Designing a nanobody against a bacterial YCII-related protein

A phenylalanine on a loop near the N terminus stands out in this site on a bacterial YCII-related domain-containing protein. Much of the remaining site is helix and strand, mixing hydrophobic and charged side chains.

Target sequence: MGLQFGPGQQNSRPLFSSKGDRAVKVNTHSQDSANLFVYFYFNRNDPEKIRQIVPAHIKYWKTANPKDYSGGPFRDRTGGLISFAASNLEEATKIILNDPFIQEDLIEQKWIKEWILD

Starting nanobody: QVQLQESGGGLVEAGGSLRLSCLGSGLFSILFKVGWFRQAPGKEREFVASITGSGSYTNYADSVKGRFTISRDNAKNTVYLQMSSLKPEDTAVYYCAGELFNSPDVWGQGTQVTVSS

Backbone model:
Amino acid sequence: MGLQFGPGQQNSRPLFSSKGDRAVKVNTHSQDSANLFVYFYFNRNDPEKIRQIVPAHIKYWKTANPKDYSGGPFRDRTGGLISFAASNLEEATKIILNDPFIQEDLIEQKWIKEWILD
Amino acid sequence: QVQLQESGGGLVEAGGSLRLSCLGSGLFSILFKVGWFRQAPGKEREFVASITGSGSYTNYADSVKGRFTISRDNAKNTVYLQMSSLKPEDTAVYYCAGELFNSPDVWGQGTQVTVSS
């Protein structure tokens, strides 16, 4: 039994399907920028606390504003997707770790992948 | 890689106190949560307490609420479990564990706590 810090976590299935490489010329963009990281998450079912923390979550990402930032909630508001450039997984993880949703233990499931845009 | 090492276990009389430490090395700063678990002989491992990376959220098993306090010192890469009002049923090996992004959790080797009656 794996370590769990709460119900419903350790979803090992990534939400990003293996879409085959979109760019056959991967080497064309290997030098342009730091790698993109995609952070995909679902919130715990605690709508009152989530509503309370949403302003801080928005402010954090607006203030941190990492390079090539893009993000927002899913239409059904069950979670969100955030992407940004970082030099490696450690840097990306430190940025995500400071998200108020993480700090207040409001994330049920989360994944991160390095995404190669070619 | 992240490594965790527990310390501070020992023998204590019922009603006494102990403070366990979990020292992290390597990439300790990327742990999303750190927690304590315990396992008594012949029993399954059970959750005791957890703290988020920032320290802003803590959670406790019902059996220890009010008696145990988890805290962290980021400058020392250490998480503490302050145990007070100890009971014989708190006797167990205590393990520190940390949650990583999309990876198996990290576990320490454990430290023995024995509470005598």

All structures and binding outcomes here are computed, and none is measured. Numbering is sequential along each chain, not by antibody convention. Each mutant is made from the template, the best design so far.

Initially, binder Phe32 and Phe101 lie against target Thr93, Ile96 and Lys110. Binder Lys33 and Glu99 flank target Phe5 and form salt bridges with target Asp105 and Lys110, respectively.

1. What does F32Q, in CDR1, do to the starting design? Result: Predicted affinity is lower. Phe32 rests against target Thr93, Ile96, Leu97, Ile102 and Lys110, whereas the mutant cannot be placed reliably. A polar amide probably suits this largely hydrophobic patch less than a ring does.

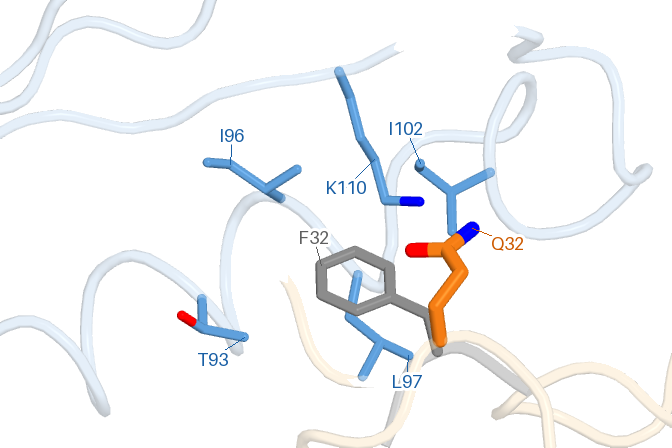
F32Q overlaid on the earlier pose, with the old side chain gray, the new one orange, and target Thr93, Ile96, Leu97, Ile102 and Lys110 blue. Only one of the repeated predictions is pictured each time, with dashes for its possible hydrogen bonds; the description keeps to bonds found in a majority of the models.

2. How does S50I+A97L, in CDR2 and CDR3, fare? Result: Predicted binding is essentially unchanged, so the template stays. Both original residues graze target Phe5. In a shifted pose, Ile50 skims target Asp105 and binder Leu97 finds no lasting partner, so the added hydrophobic surface seems little used.

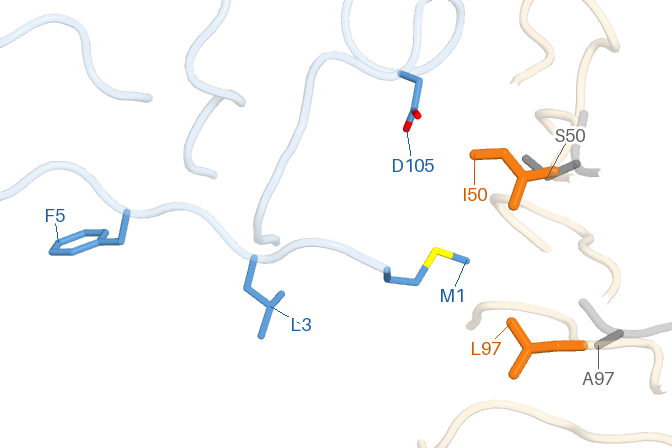
S50I+A97L with target Met1, Leu3, Phe5 and Asp105.

3. What follows from G53N, in CDR2? Result: Predicted affinity is higher, and this becomes the template. Glycine has no steady contact, but asparagine reaches target Leu97, plausibly extending coverage of the helix. Binder Phe47 also gains target Phe5, Gly6 and Pro7, while binder Leu27 leaves target Glu90.

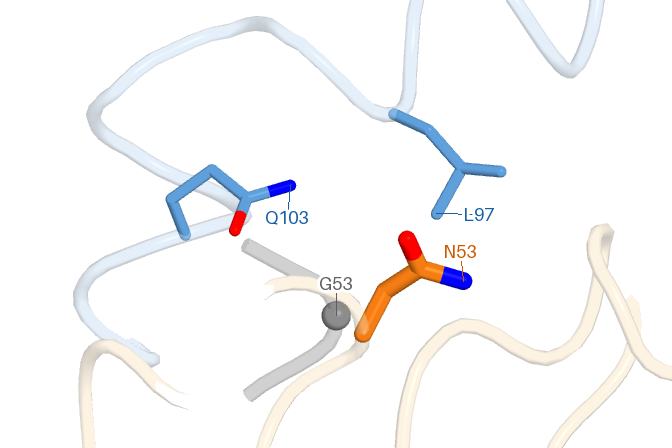
G53N with target Leu97 and Gln103.

4. What about D105A, in the binder's CDR3? Result: Predicted affinity is about the same, and the mutation is not kept. Alanine gives up aspartate's contact and backbone hydrogen bond with target Leu3. Binder Asn59 loses its bond to the target Phe5 backbone, while binder Leu27 regains target Glu90. These loop bonds appear dispensable.

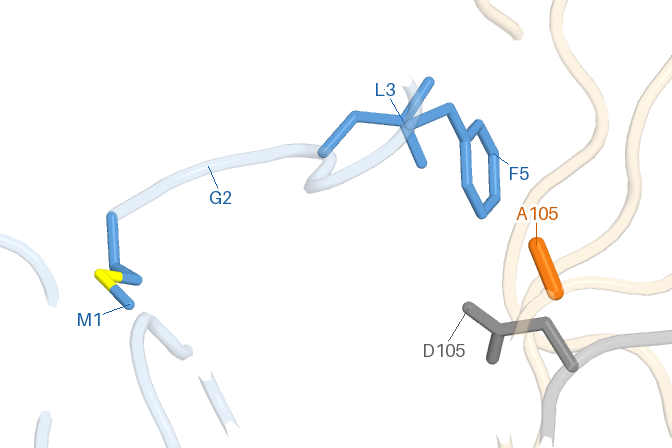
Binder D105A with target Met1, Gly2, Leu3 and Phe5.

5. How does G35T+E99W, in CDR1 and CDR3, compare? Result: The mutant is predicted to bind far worse. In the template, Gly35 brushes target Phe5, and Glu99 touches target Leu3 and pairs with Lys110. No dependable pose remains. The lost charge or the added bulk at either position could be responsible.

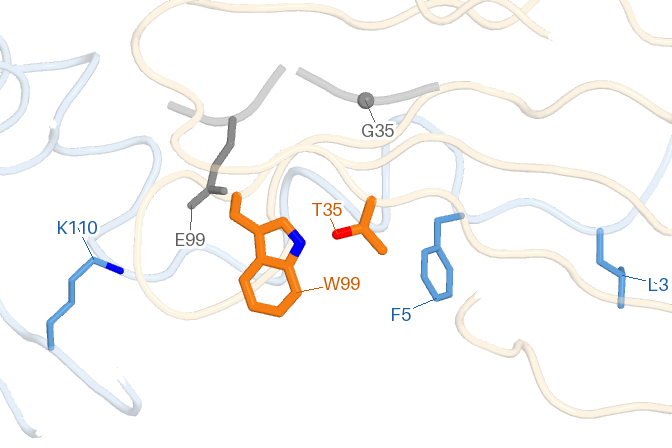
G35T+E99W with target Leu3, Phe5 and Lys110.

6. What happens with F32I+N53W? Result: Predicted binding is greatly reduced. Binder Phe32 covers the hydrophobic patch and Asn53 meets it at target Leu97, but the mutant's placement is uncertain. Isoleucine may cover too little, or tryptophan may crowd the helix.

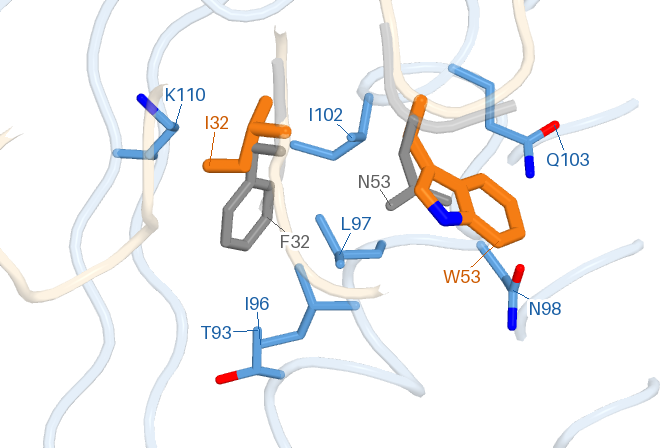
F32I+N53W with target residues including Ile96, Leu97 and Ile102.

7. What is the effect of Y57K+G98I, in CDR2 and CDR3? Result: Predicted affinity is much lower. Tyr57 lies against target Glu104 and Asp105, and Gly98 just reaches target Leu3. Although lysine might complement those acids, no reliable pose emerges, perhaps because isoleucine cannot fit in glycine's place.

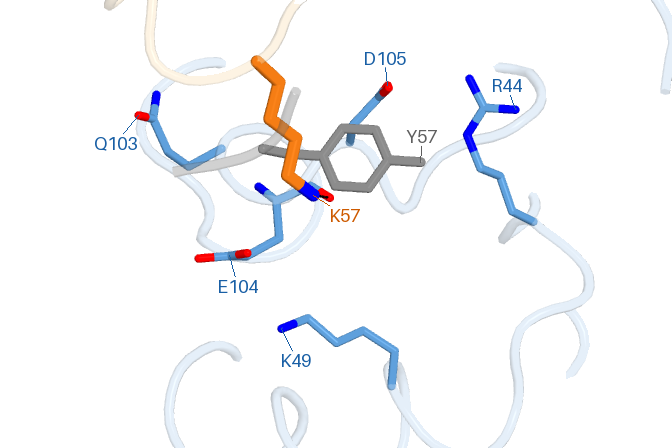
Y57K with target Arg44, Lys49, Gln103, Glu104 and Asp105.

8. What does G98D do alone? Result: Predicted binding is sharply reduced. Glycine's faint contact with target Leu3 does not explain why the mutant lacks a credible pose. Both replacements tried here fit the idea that CDR3 needs glycine's small size or backbone freedom.

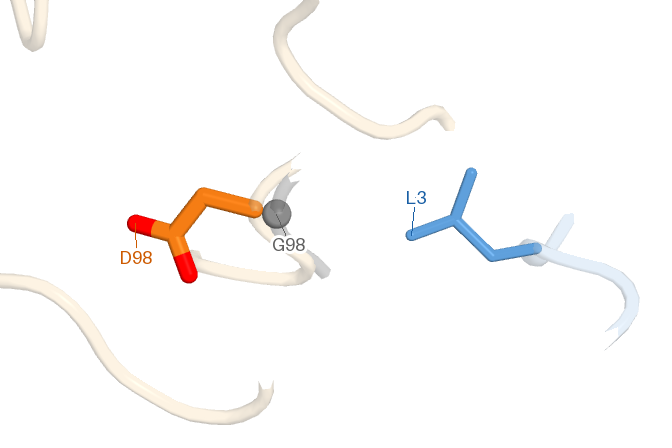
G98D overlaid on the earlier pose, with target Leu3.

9. How does S29P+S54L, in CDR1 and CDR2, perform? Result: It is predicted to bind much worse. Ser29 skims target Lys94 and Leu97, while Ser54 hydrogen-bonds to target Gln103 through both backbone and side chain. The mutant has no trustworthy placement. Leucine's side chain cannot hydrogen-bond and proline may distort CDR1, so either could be the cause.

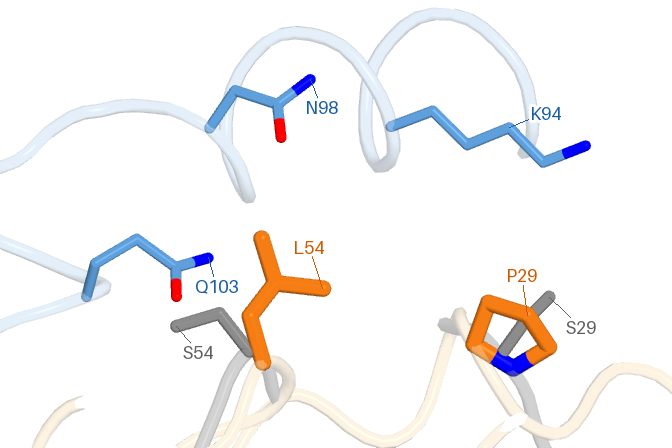
S29P+S54L overlaid on the earlier pose, with target Lys94, Asn98 and Gln103.

10. What comes of S50Y+S54H, both in CDR2? Result: Predicted binding is improved, and both join the template. Position 50 trades target Phe5 for packing and a hydrogen bond with target Asp105. His54 keeps the backbone bond to target Gln103, lies against it and Asn98, and hydrogen-bonds to Asn98. The pose shifts, taking binder Lys33 and Phe47 off target Phe5. Polar rings seem to suit this polar surface, though neither mutation is isolated.

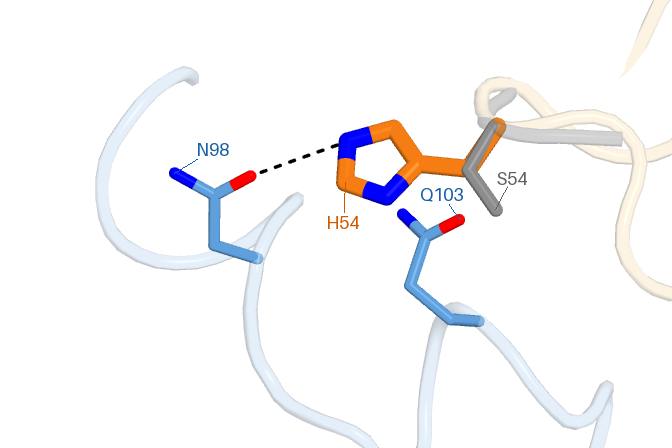
S54H with target Asn98 and Gln103.

11. Where does Y50I+S56Y, also in CDR2, lead? Result: Predicted affinity is lower. In a shifted pose, Ile50 touches target Phe5 instead of bonding to target Asp105. Tyr56 rests on target Gln103 without serine's bond to its backbone, and binder His54 loses packing against target Asn98. The new contacts apparently do not repay the lost hydrogen bonds.

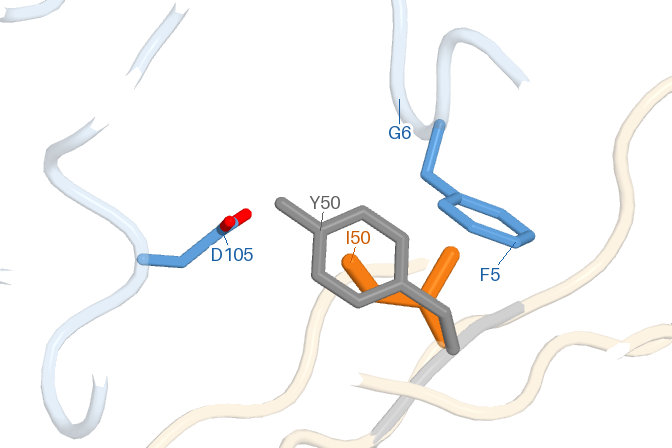
Y50I, with the old binder overlaid on the new pose, beside target Phe5, Gly6 and Asp105.

12. What does I30L+D105P, in CDR1 and CDR3, produce? Result: This mutant is predicted to bind better and becomes the template. Leu30 keeps target Thr93 and Lys94 and exchanges Leu97 for Glu90. As the pose moves, binder Phe37 and Glu99 gain target Phe5. Binder position 105 has no steady contact before or after. Leucine may fit the helix better, or proline may stiffen CDR3.

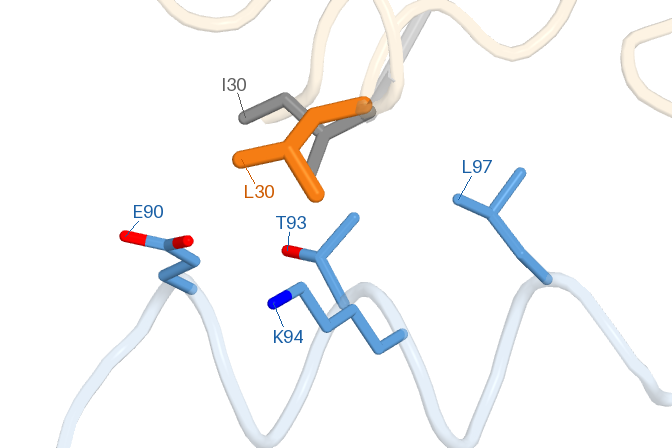
I30L, with the old binder overlaid on the new pose, beside target Glu90, Thr93, Lys94 and Leu97.

13. How does L27D, in CDR1, fare? Result: Predicted binding is reduced. Leucine only grazes target Glu90, but aspartate puts a like charge beside it, probably causing repulsion. The pose shifts, with binder Phe32 losing target Ile96 and binder Phe37 losing target Phe5.

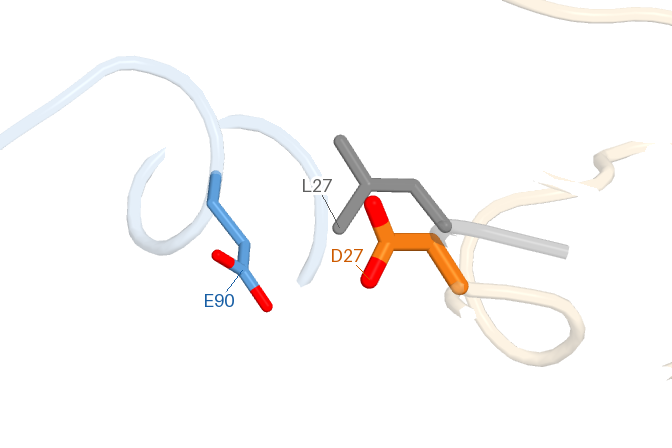
L27D with target Glu90.

14. What happens with Y57A, in CDR2? Result: Predicted affinity is higher, and alanine enters the template. It retains tyrosine's contact with target Glu104 but not Asp105, and binder Glu99 leaves target Phe5. These losses do not explain the gain, though a smaller residue might ease crowding.

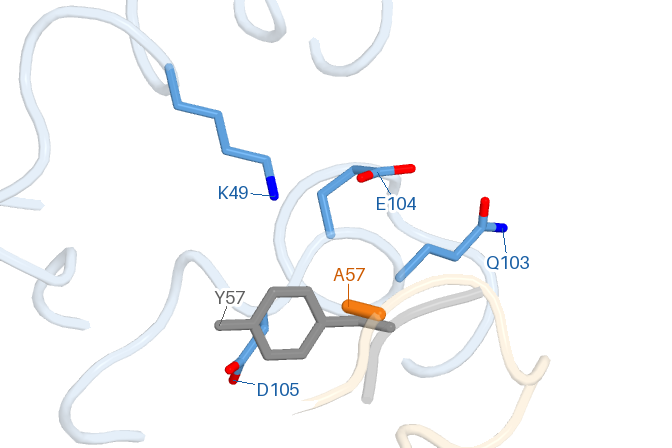
Y57A with target Lys49, Gln103, Glu104 and Asp105.

15. What about F32Q+A97W, in CDR1 and CDR3? Result: Predicted affinity is far lower. In a shifted pose, Gln32 keeps target Leu97, Ile102 and Lys110 and hydrogen-bonds to the lysine, but loses Thr93 and Ile96. Binder Ala97 brushes target Leu3 and Phe5, whereas Trp97 holds no steady contact. Uncovering the patch probably hurts, consistent with the first mutant, and tryptophan may add to the cost.

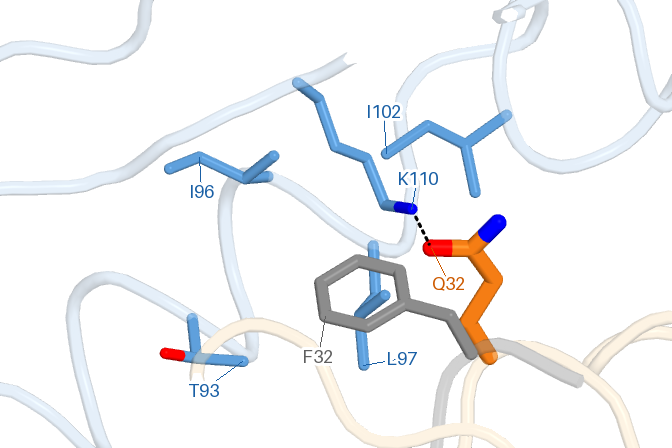
F32Q with target Thr93, Ile96, Leu97, Ile102 and Lys110.

16. What does K33R, in CDR1, do? Result: The mutant is predicted to bind worse. Arginine keeps the salt bridge to target Asp105, avoids lysine's close approach to target Arg44, and gains target Phe5, as do binder Ala97 and Glu99. The contacts leave this decline unexplained.

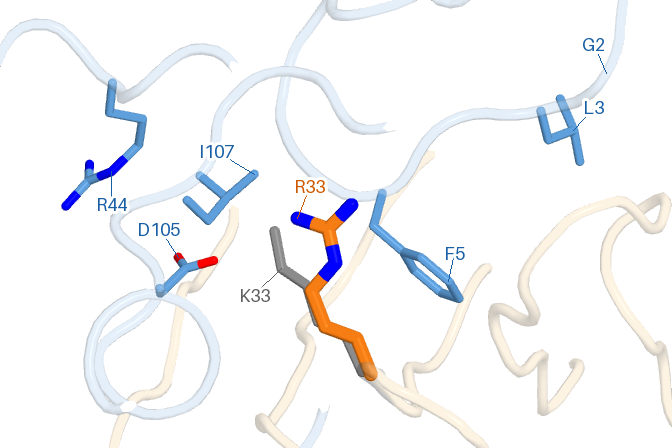
K33R with target residues including Phe5, Arg44 and Asp105.

The best design is mutant 14, carrying I30L+S50Y+G53N+S54H+Y57A+D105P. It is predicted to bind far better than the start, with a confidently modelled interface.

Final sequence: QVQLQESGGGLVEAGGSLRLSCLGSGLFSLLFKVGWFRQAPGKEREFVAYITNHGSATNYADSVKGRFTISRDNAKNTVYLQMSSLKPEDTAVYYCAGELFNSPPVWGQGTQVTVSS

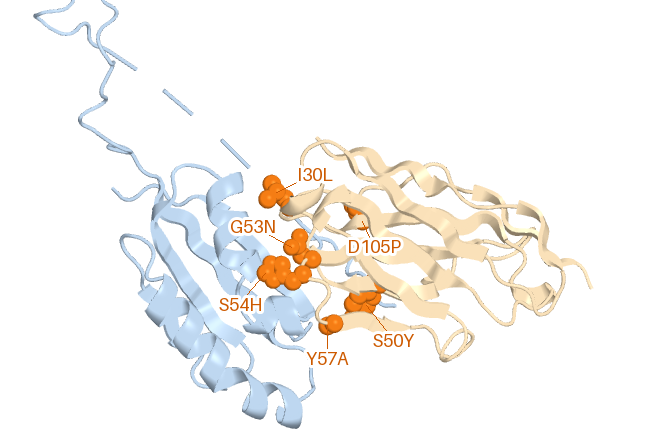
The final complex, with the target pale blue, the binder pale orange, and side chains that differ from the start as orange spheres.

The predictions favor hydrophobic cover over target Thr93, Ile96 and Leu97, supplied by binder Phe32 and the unmutated Phe101, with Leu30 and Asn53 at the edges. Along target Asn98 and Gln103 to Asp105, they favor hydrogen-bonding side chains (binder Tyr50, Thr52, His54 and Ser56) beside a small Ala57. Binder Lys33 and Glu99 supply opposite charges to target Asp105 and Lys110. Binder Asn102 bonds to the target Ile112 backbone, and framework Phe37 meets target Leu3 and Phe5.

The predictions disfavor a polar residue at binder position 32, an acid facing target Glu90, arginine at binder position 33, and replacing binder Gly98. Extra contact with target Phe5 is no dependable route to higher predicted affinity.